Mutational analysis of a minibinder against a VanZ-like protein

The target is a VanZ-like domain-containing protein from Desulfobacterales. Its binding site is a largely hydrophobic helical surface, bordered by a proline-rich loop and several charged residues.

Target sequence: MARVFKYLLYYWLPVFIYCLLIFLQSSYPSPQTVPDIPHMDKFLHFVVYGILGILFFRAYSTLRIKNNVNLTIIISILSSGLYGISDELHQYFVPYREAELMDALANLLGSIGGVTVYFLSRRRC

Starting 69-residue minibinder: PPKTKEEEKEERLKRAYIISKFNFLLQQIIILIAIFKADDDGDPEAVVLTVLLAAIHQPFFLKYLFADQ

Predicted complex (target, then binder):
């Protein structure tokens, strides 16, 4: 039982808190004329959801499904991507924030990249 | 020419938006480093602590940054 508690505390809790962090960051309004910081918003979406994908991969690896590596990778990417869609939907209700398809795409690509790089880097151990 | 109240608020919002993005990016870099370091050290506690500190800090920072004067 101590192992299950540690898995929940150290692997699943960071996922939950990180999702809250994303939600908090996206709850603040945008200016009407968004400053053109070249690619920063898309880059940040990519990085953030890459990290979220990694956190999901680490969490799913505490379950018995870890024996199916392809499934673990796929559900990690899908879970992160699904949260990204819900976060874009949330932004629709924030003043002057716009839900963008390109943001959802950056989130998905980030999740794919993050999980892939993390998985490959850990195999080289 | 002098700026209207609305233009001043928009400029403050633009500055807050830029600052919040750079701050958030820095936090993501720190969290990513913590993930790999926790794996290397075998201490997964570092990940939860780092993410928790970011989550505690961020509401206060954003609230201050977006305060309407």
């Amino acid at each position: 039982m101590a192992r299950v508690f540690k898995y929940l505390l150290y692997y699943w809790l960071p996922v939950f808190i990180y999702c809250l962090l994303i939600f908090l960051q996206s709850s603040y309004p945008s200016p009407q004329t968004v400053p053109d910081i070249p690619h920063m918003d898309k880059f940040l979406h990519f990085v953030v959801y890459g990290i979220l994908g990694i956190l999901f991969f680490r969490a799913y690896s505490t379950l018995r499904i870890k024996n199916n590596v392809n499934l673990t990778i796929i559900i990690s990417i899908l879970s992160s991507g699904l949260y990204g869609i819900s976060d874009e939907l949330h932004q629709y209700f924030v003043p002057y924030r716009e839900a963008e398809l390109m943001d959802a795409l950056a989130n998905l690509l980030g999740s794919i990249g993050g999980v892939t790089v993390y998985f490959l880097s850990r195999r080289r151990c | 020419p002098p700026k209207t109240k609305e233009e001043e608020k928009e400029e403050r919002l633009k500055r807050a938006y830029i600052i919040s993005k750079f701050n958030f990016l820095l936090q993501q870099i720190i969290i990513l480093i913590a993930i790999f370091k926790a794996d290397d050290d075998g201490d997964p506690e570092a990940v939860v602590l780092t993410v928790l500190l970011a989550a505690i800090h961020q509401p206060f920072f954003l609230k201050y940054l977006f305060a309407d004067q």

Binder helix 1 runs from the loop around target P31, along target M40 to L55, to target R58 and Y118. Helix 2 returns along target Y10 to Y28. All structures and changes in binding are computational predictions, and none has been checked by measurement. Each step mutates the best binder so far, called the incumbent.

Step 1. E6D+V47Y sharply decreases predicted affinity, and the starting design remains the incumbent. Binder E6 has no stable contact, whereas V47 rests against target P14. The variant cannot be placed reliably on the target. Tyrosine may be too bulky for this spot, although its effect is not separated from that of E6D.

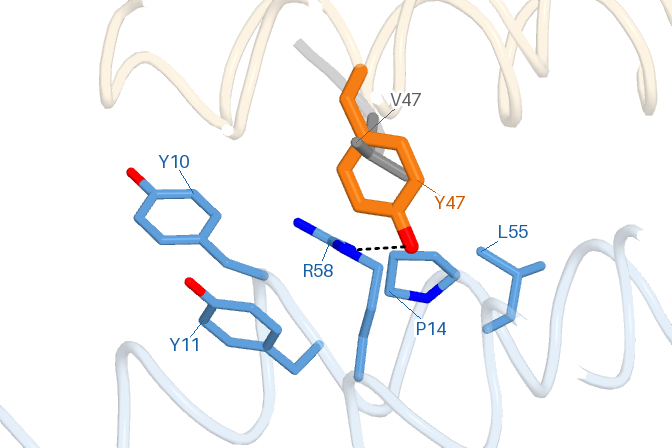
V47Y near target Y10, P14 and R58, with the old side chain gray, the new one orange and target residues blue. Here and below, any dashes link polar atoms that lie close in one sampled model; the text counts only contacts that most of the models share.

Step 2. P44L leaves computed binding about the same and is not kept. Leucine covers target Y10 and Y11 as proline does, while a few contacts elsewhere lapse. This aromatic patch appears to accept either nonpolar side chain.

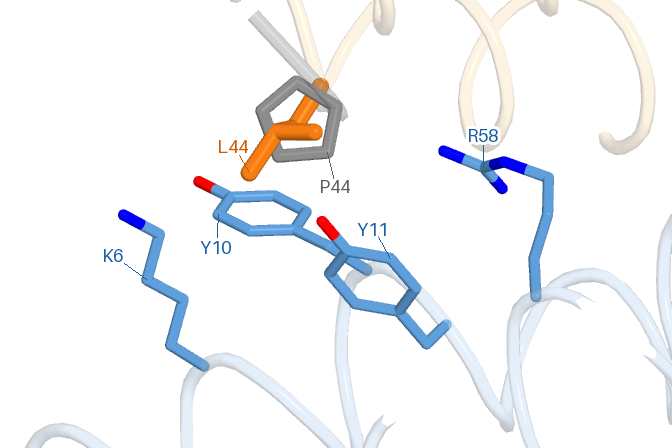
P44L beside target Y10 and Y11.

Step 3. L13M+Y17I+D39M underperforms badly in silico and is discarded. In the incumbent, binder L13 and Y17 meet the target loop around P31, and D39 forms salt bridges with target R58 and R122 and a hydrogen bond with Y118. No dependable complex emerges for the variant. Losing a ring at one end of the interface and a charge at the other could each contribute.

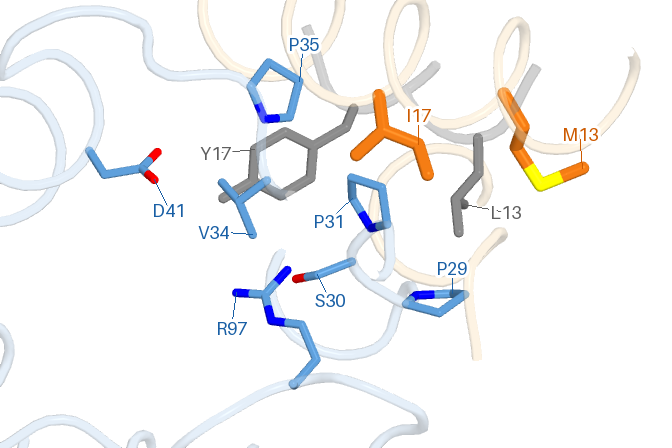
Y17I+L13M overlaid on the incumbent's pose, near target S30, P31, V34 and P35.

Step 4. K14M+Y17G+D39H ranks far lower and is dropped. Its binding geometry is unresolved. The mutations replace binder K14, which lies against target T33 and P35, and again remove the Y17 ring and D39 carboxylate. Glycine may also destabilize helix 1, but the individual costs are unknown.

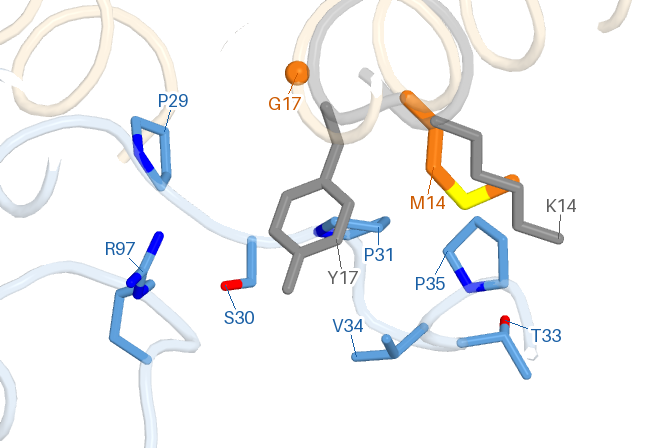
Y17G+K14M overlaid on the incumbent's pose, near target P31, T33 and P35.

Step 5. With F24L, predicted affinity is essentially unchanged, and the incumbent stays. Leucine keeps contact with target Q25 and L44 but no longer reaches L21 or V48. Other contacts shift in both directions, including a new one between binder Q28 and target I51. An aromatic ring seems dispensable here.

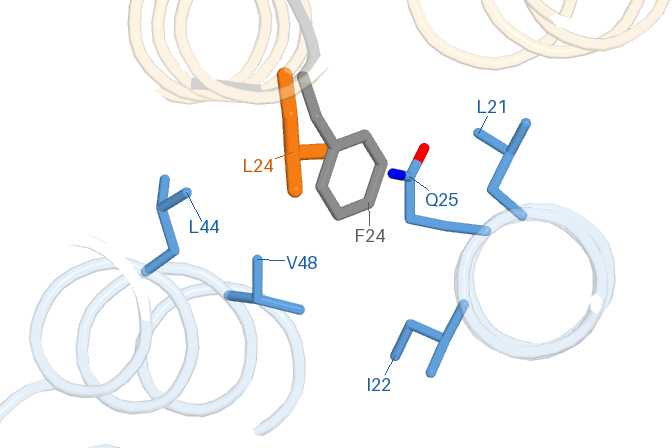
F24L among target L21, Q25, L44 and V48.

Step 6. K3P+A55V+F66Y ranks level with the incumbent and is not adopted. Binder position 3 makes no lasting contact. V55 fits against target I17, L20 and L21, where alanine only grazes the surface, and Y66 reaches target P29 as well as Y28. Binder E45 gains a hydrogen bond to target Y10, while binder D40 loses its salt bridge to target R122, so gains and losses may cancel.

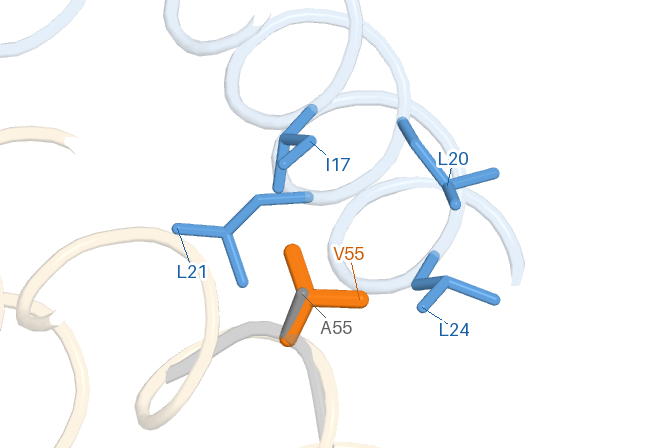
A55V facing target I17, L20, L21 and L24.

Step 7. Y17S+F36D+V48L is expected to reduce affinity greatly and is rejected. The variant has no trustworthy bound model. Serine probably cannot cover the target loop as Y17 does, aspartate replaces a ring lying against target Y118 and R122, and leucine adds bulk near target P14. Every Y17 replacement so far accompanies a large loss, though always alongside other mutations.

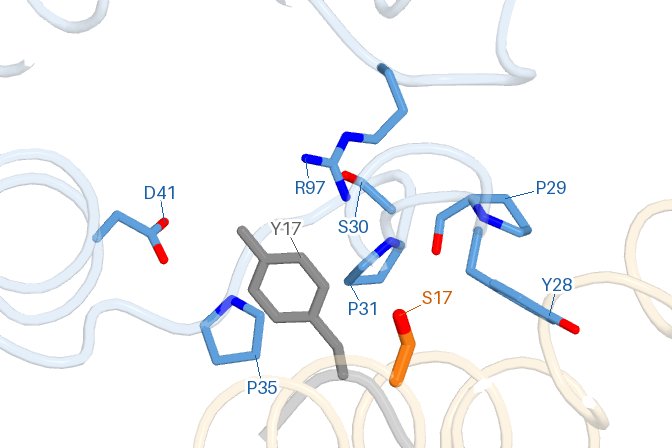
Y17S overlaid on the incumbent's pose, near target S30, P31 and P35.

Step 8. With S20H+Q27M+V47Q, computed binding goes down, and the incumbent is retained. Binder H20 gains a hydrogen bond to target Q25, and M27 makes no stable contact. Binder Q47 stays against target P14 and adds hydrogen bonds to target R58 and the Y10 backbone. These bonds may not repay the cost of burying polar groups. As in step 1, a larger residue at position 47 is a possible cause.

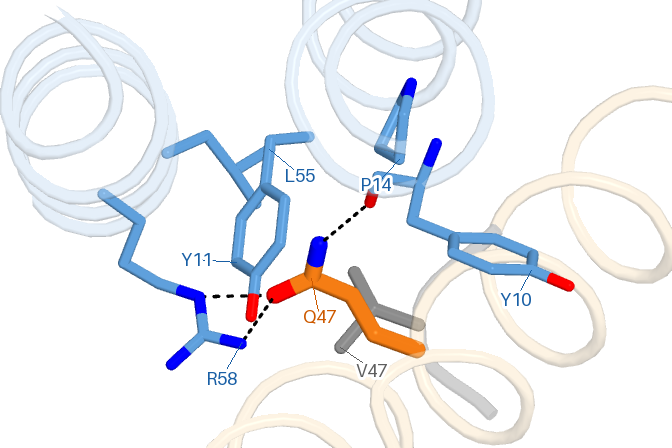
V47Q near target Y10, P14 and R58.

Step 9. L13Y+V48F has little effect on predicted affinity and is set aside. Binder Y13 adds a hydrogen bond to the backbone of target P29, and F48 extends its reach to target L9 and I17. However, binder D39 loses its salt bridge to target R58, which may offset the broader packing.

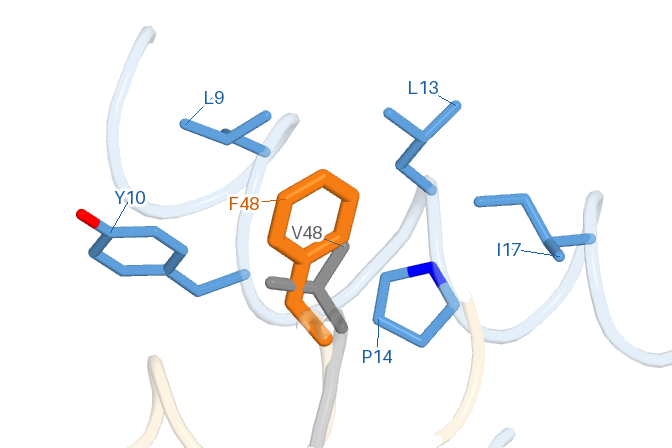
V48F against target L9, Y10, L13, P14 and I17.

Step 10. P59A increases predicted affinity and becomes the incumbent. Proline sits against target L24, whereas alanine only brushes target L24 and Y28, and binder L62 now reaches L24. Proline lacks the backbone hydrogen bond donor that a regular helix needs, so the gain plausibly comes from a better-formed helix 2.

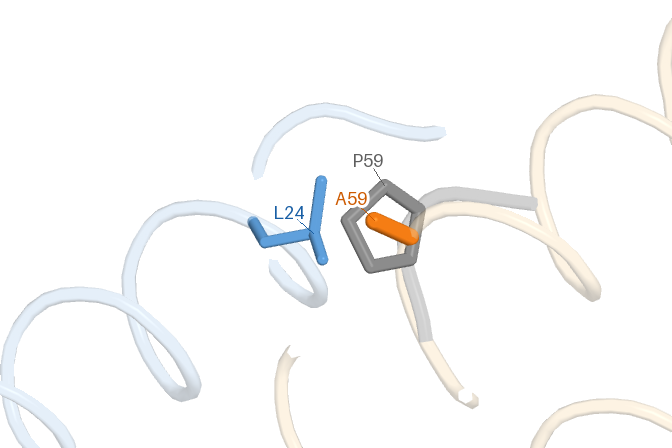
P59A beside target L24.

Step 11. K14E+K21Q+L53K outperforms the incumbent in silico, and all three mutations are carried forward. Binder K21 forms a salt bridge with target D41 but also lies near the positive target R97. Neutral Q21 gives up both interactions and lies against target M40 and L44. Relief of repulsion may outweigh the lost bridge and a lost hydrogen bond between binder Y17 and target D41. Binder position 14 touches target P31 before and after, and position 53 stays off the interface, but either could contribute.

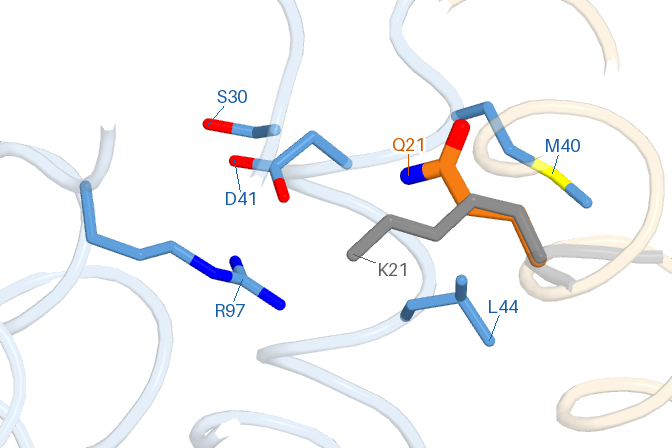
K21Q near target M40, D41, L44 and R97.

Step 12. H57Y+F66Y performs about as well as the incumbent in silico and is not kept. Binder position 57 has no persistent contact in either form. Y66 preserves packing with target Y28 and P29 and adds a hydrogen bond to the P29 backbone, while binder F22 loses contact with target M40.

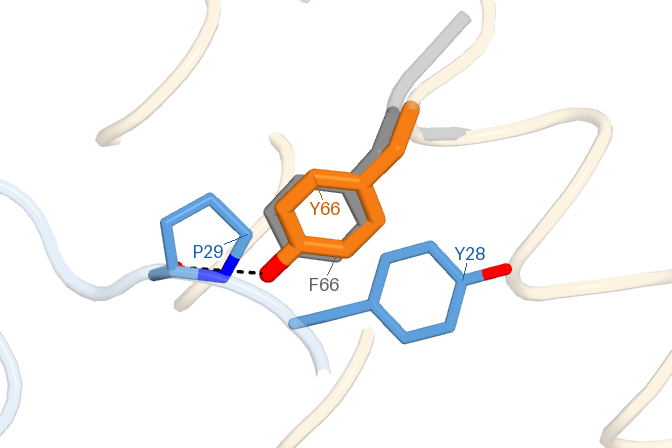
F66Y beside target Y28 and P29.

Step 13. After E14D+I35L+L62Q, computed binding goes down steeply, so the incumbent stands. Binder L35 keeps the contacts with target I54 and L55. The shorter D14 only skims the target loop, where binder E10 loses its hydrogen bonds to the backbone of target Q32 and T33, and binder L13 leaves target P31. Binder Q62 retains target Y28 but loses L24 and Q25. A looser hold on the loop and reduced hydrophobic packing are both plausible causes.

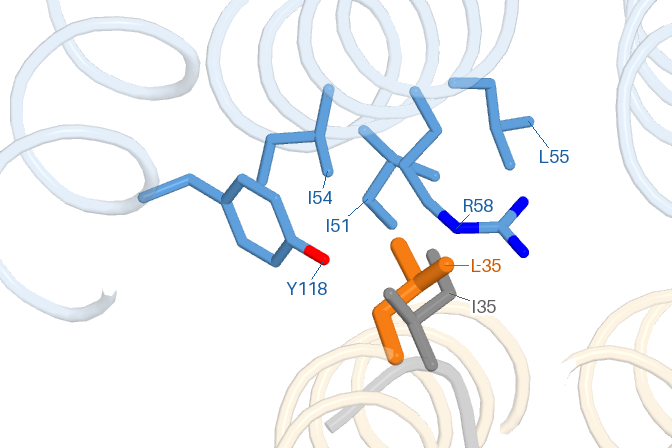
I35L near target I51, I54, L55 and R58.

Step 14. Q28F+D39Y+A55M ranks much lower and is discarded. No reliable bound arrangement is found. Phenylalanine cannot reproduce the hydrogen bond from binder Q28 to target Y18, and tyrosine lacks the charge that pairs binder D39 with target R58. All three replacements are larger, so crowding is also possible.

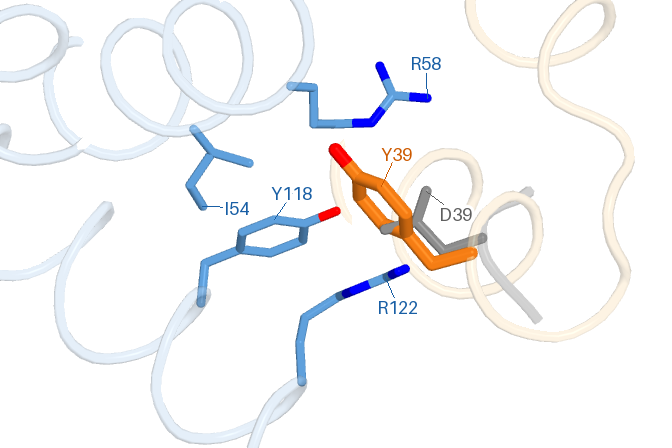
D39Y overlaid on the incumbent's pose, near target R58, Y118 and R122.

Step 15. P1Q+F66Y is expected to enhance affinity and becomes the incumbent. Binder position 1 has no stable contact, and Y66 again adds a hydrogen bond to the backbone of target P29. That bond may help, but variants containing F66Y show no net gain in steps 6 and 12. The contacts do not fully explain the difference, and neither mutation can be credited alone.

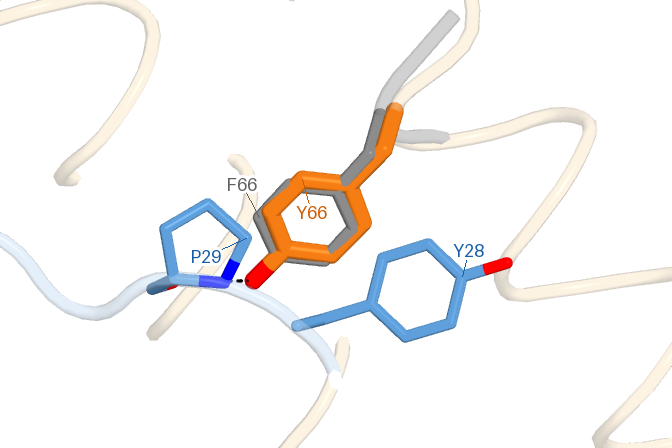
F66Y with target loop residues Y28 and P29.

Step 16. Q21S causes a large decrease in predicted affinity and is rejected. Glutamine lies against target M40 and L44, whereas the serine variant cannot be positioned with confidence. Serine is probably too short to fill this space. Lysine and glutamine both support a modelled complex, which suggests that reach matters here.

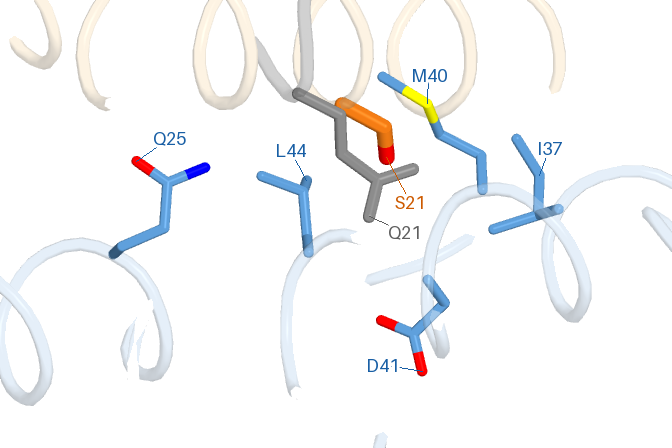
Q21S overlaid on the incumbent's pose, near target M40, D41 and L44.

The best design is the incumbent from step 15. It carries P1Q+K14E+K21Q+L53K+P59A+F66Y, ranks far higher than the start and has a confidently predicted interface.

Final sequence: QPKTKEEEKEERLERAYIISQFNFLLQQIIILIAIFKADDDGDPEAVVLTVLKAAIHQAFFLKYLYADQ

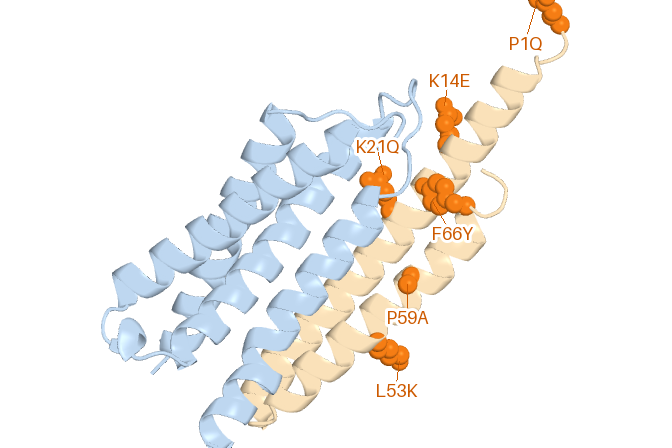
The final complex, with the target pale blue, the binder pale orange and side chains that differ from the start as orange spheres.

The predictions favor a binder that covers the target's helices with hydrophobic side chains, here binder F24, L25, I31, L32 and I35 on helix 1 and V47, V48, V51, L52 and L62 on helix 2. Polar residues complete the modelled fit: binder Q28 pairs with target Y18, binder Q58 with target Q25, and binder D39 with target R58 and Y118. The target loop is held by binder E10, L13, E14, Y17 and Y66, through packing on its prolines and hydrogen bonds to its backbone.

Single mutations give the clearest preferences, namely alanine over proline at binder position 59 and the longer glutamine over serine at 21, with leucine tolerated at 24 and 44. Less certainly, because the mutations come in groups, the predictions favor keeping an aromatic residue at 17, a carboxylate at 39, a compact hydrophobic residue at 47 and leucine at 62. They give no support to adding bulk or hydrogen bonds at the expense of these features.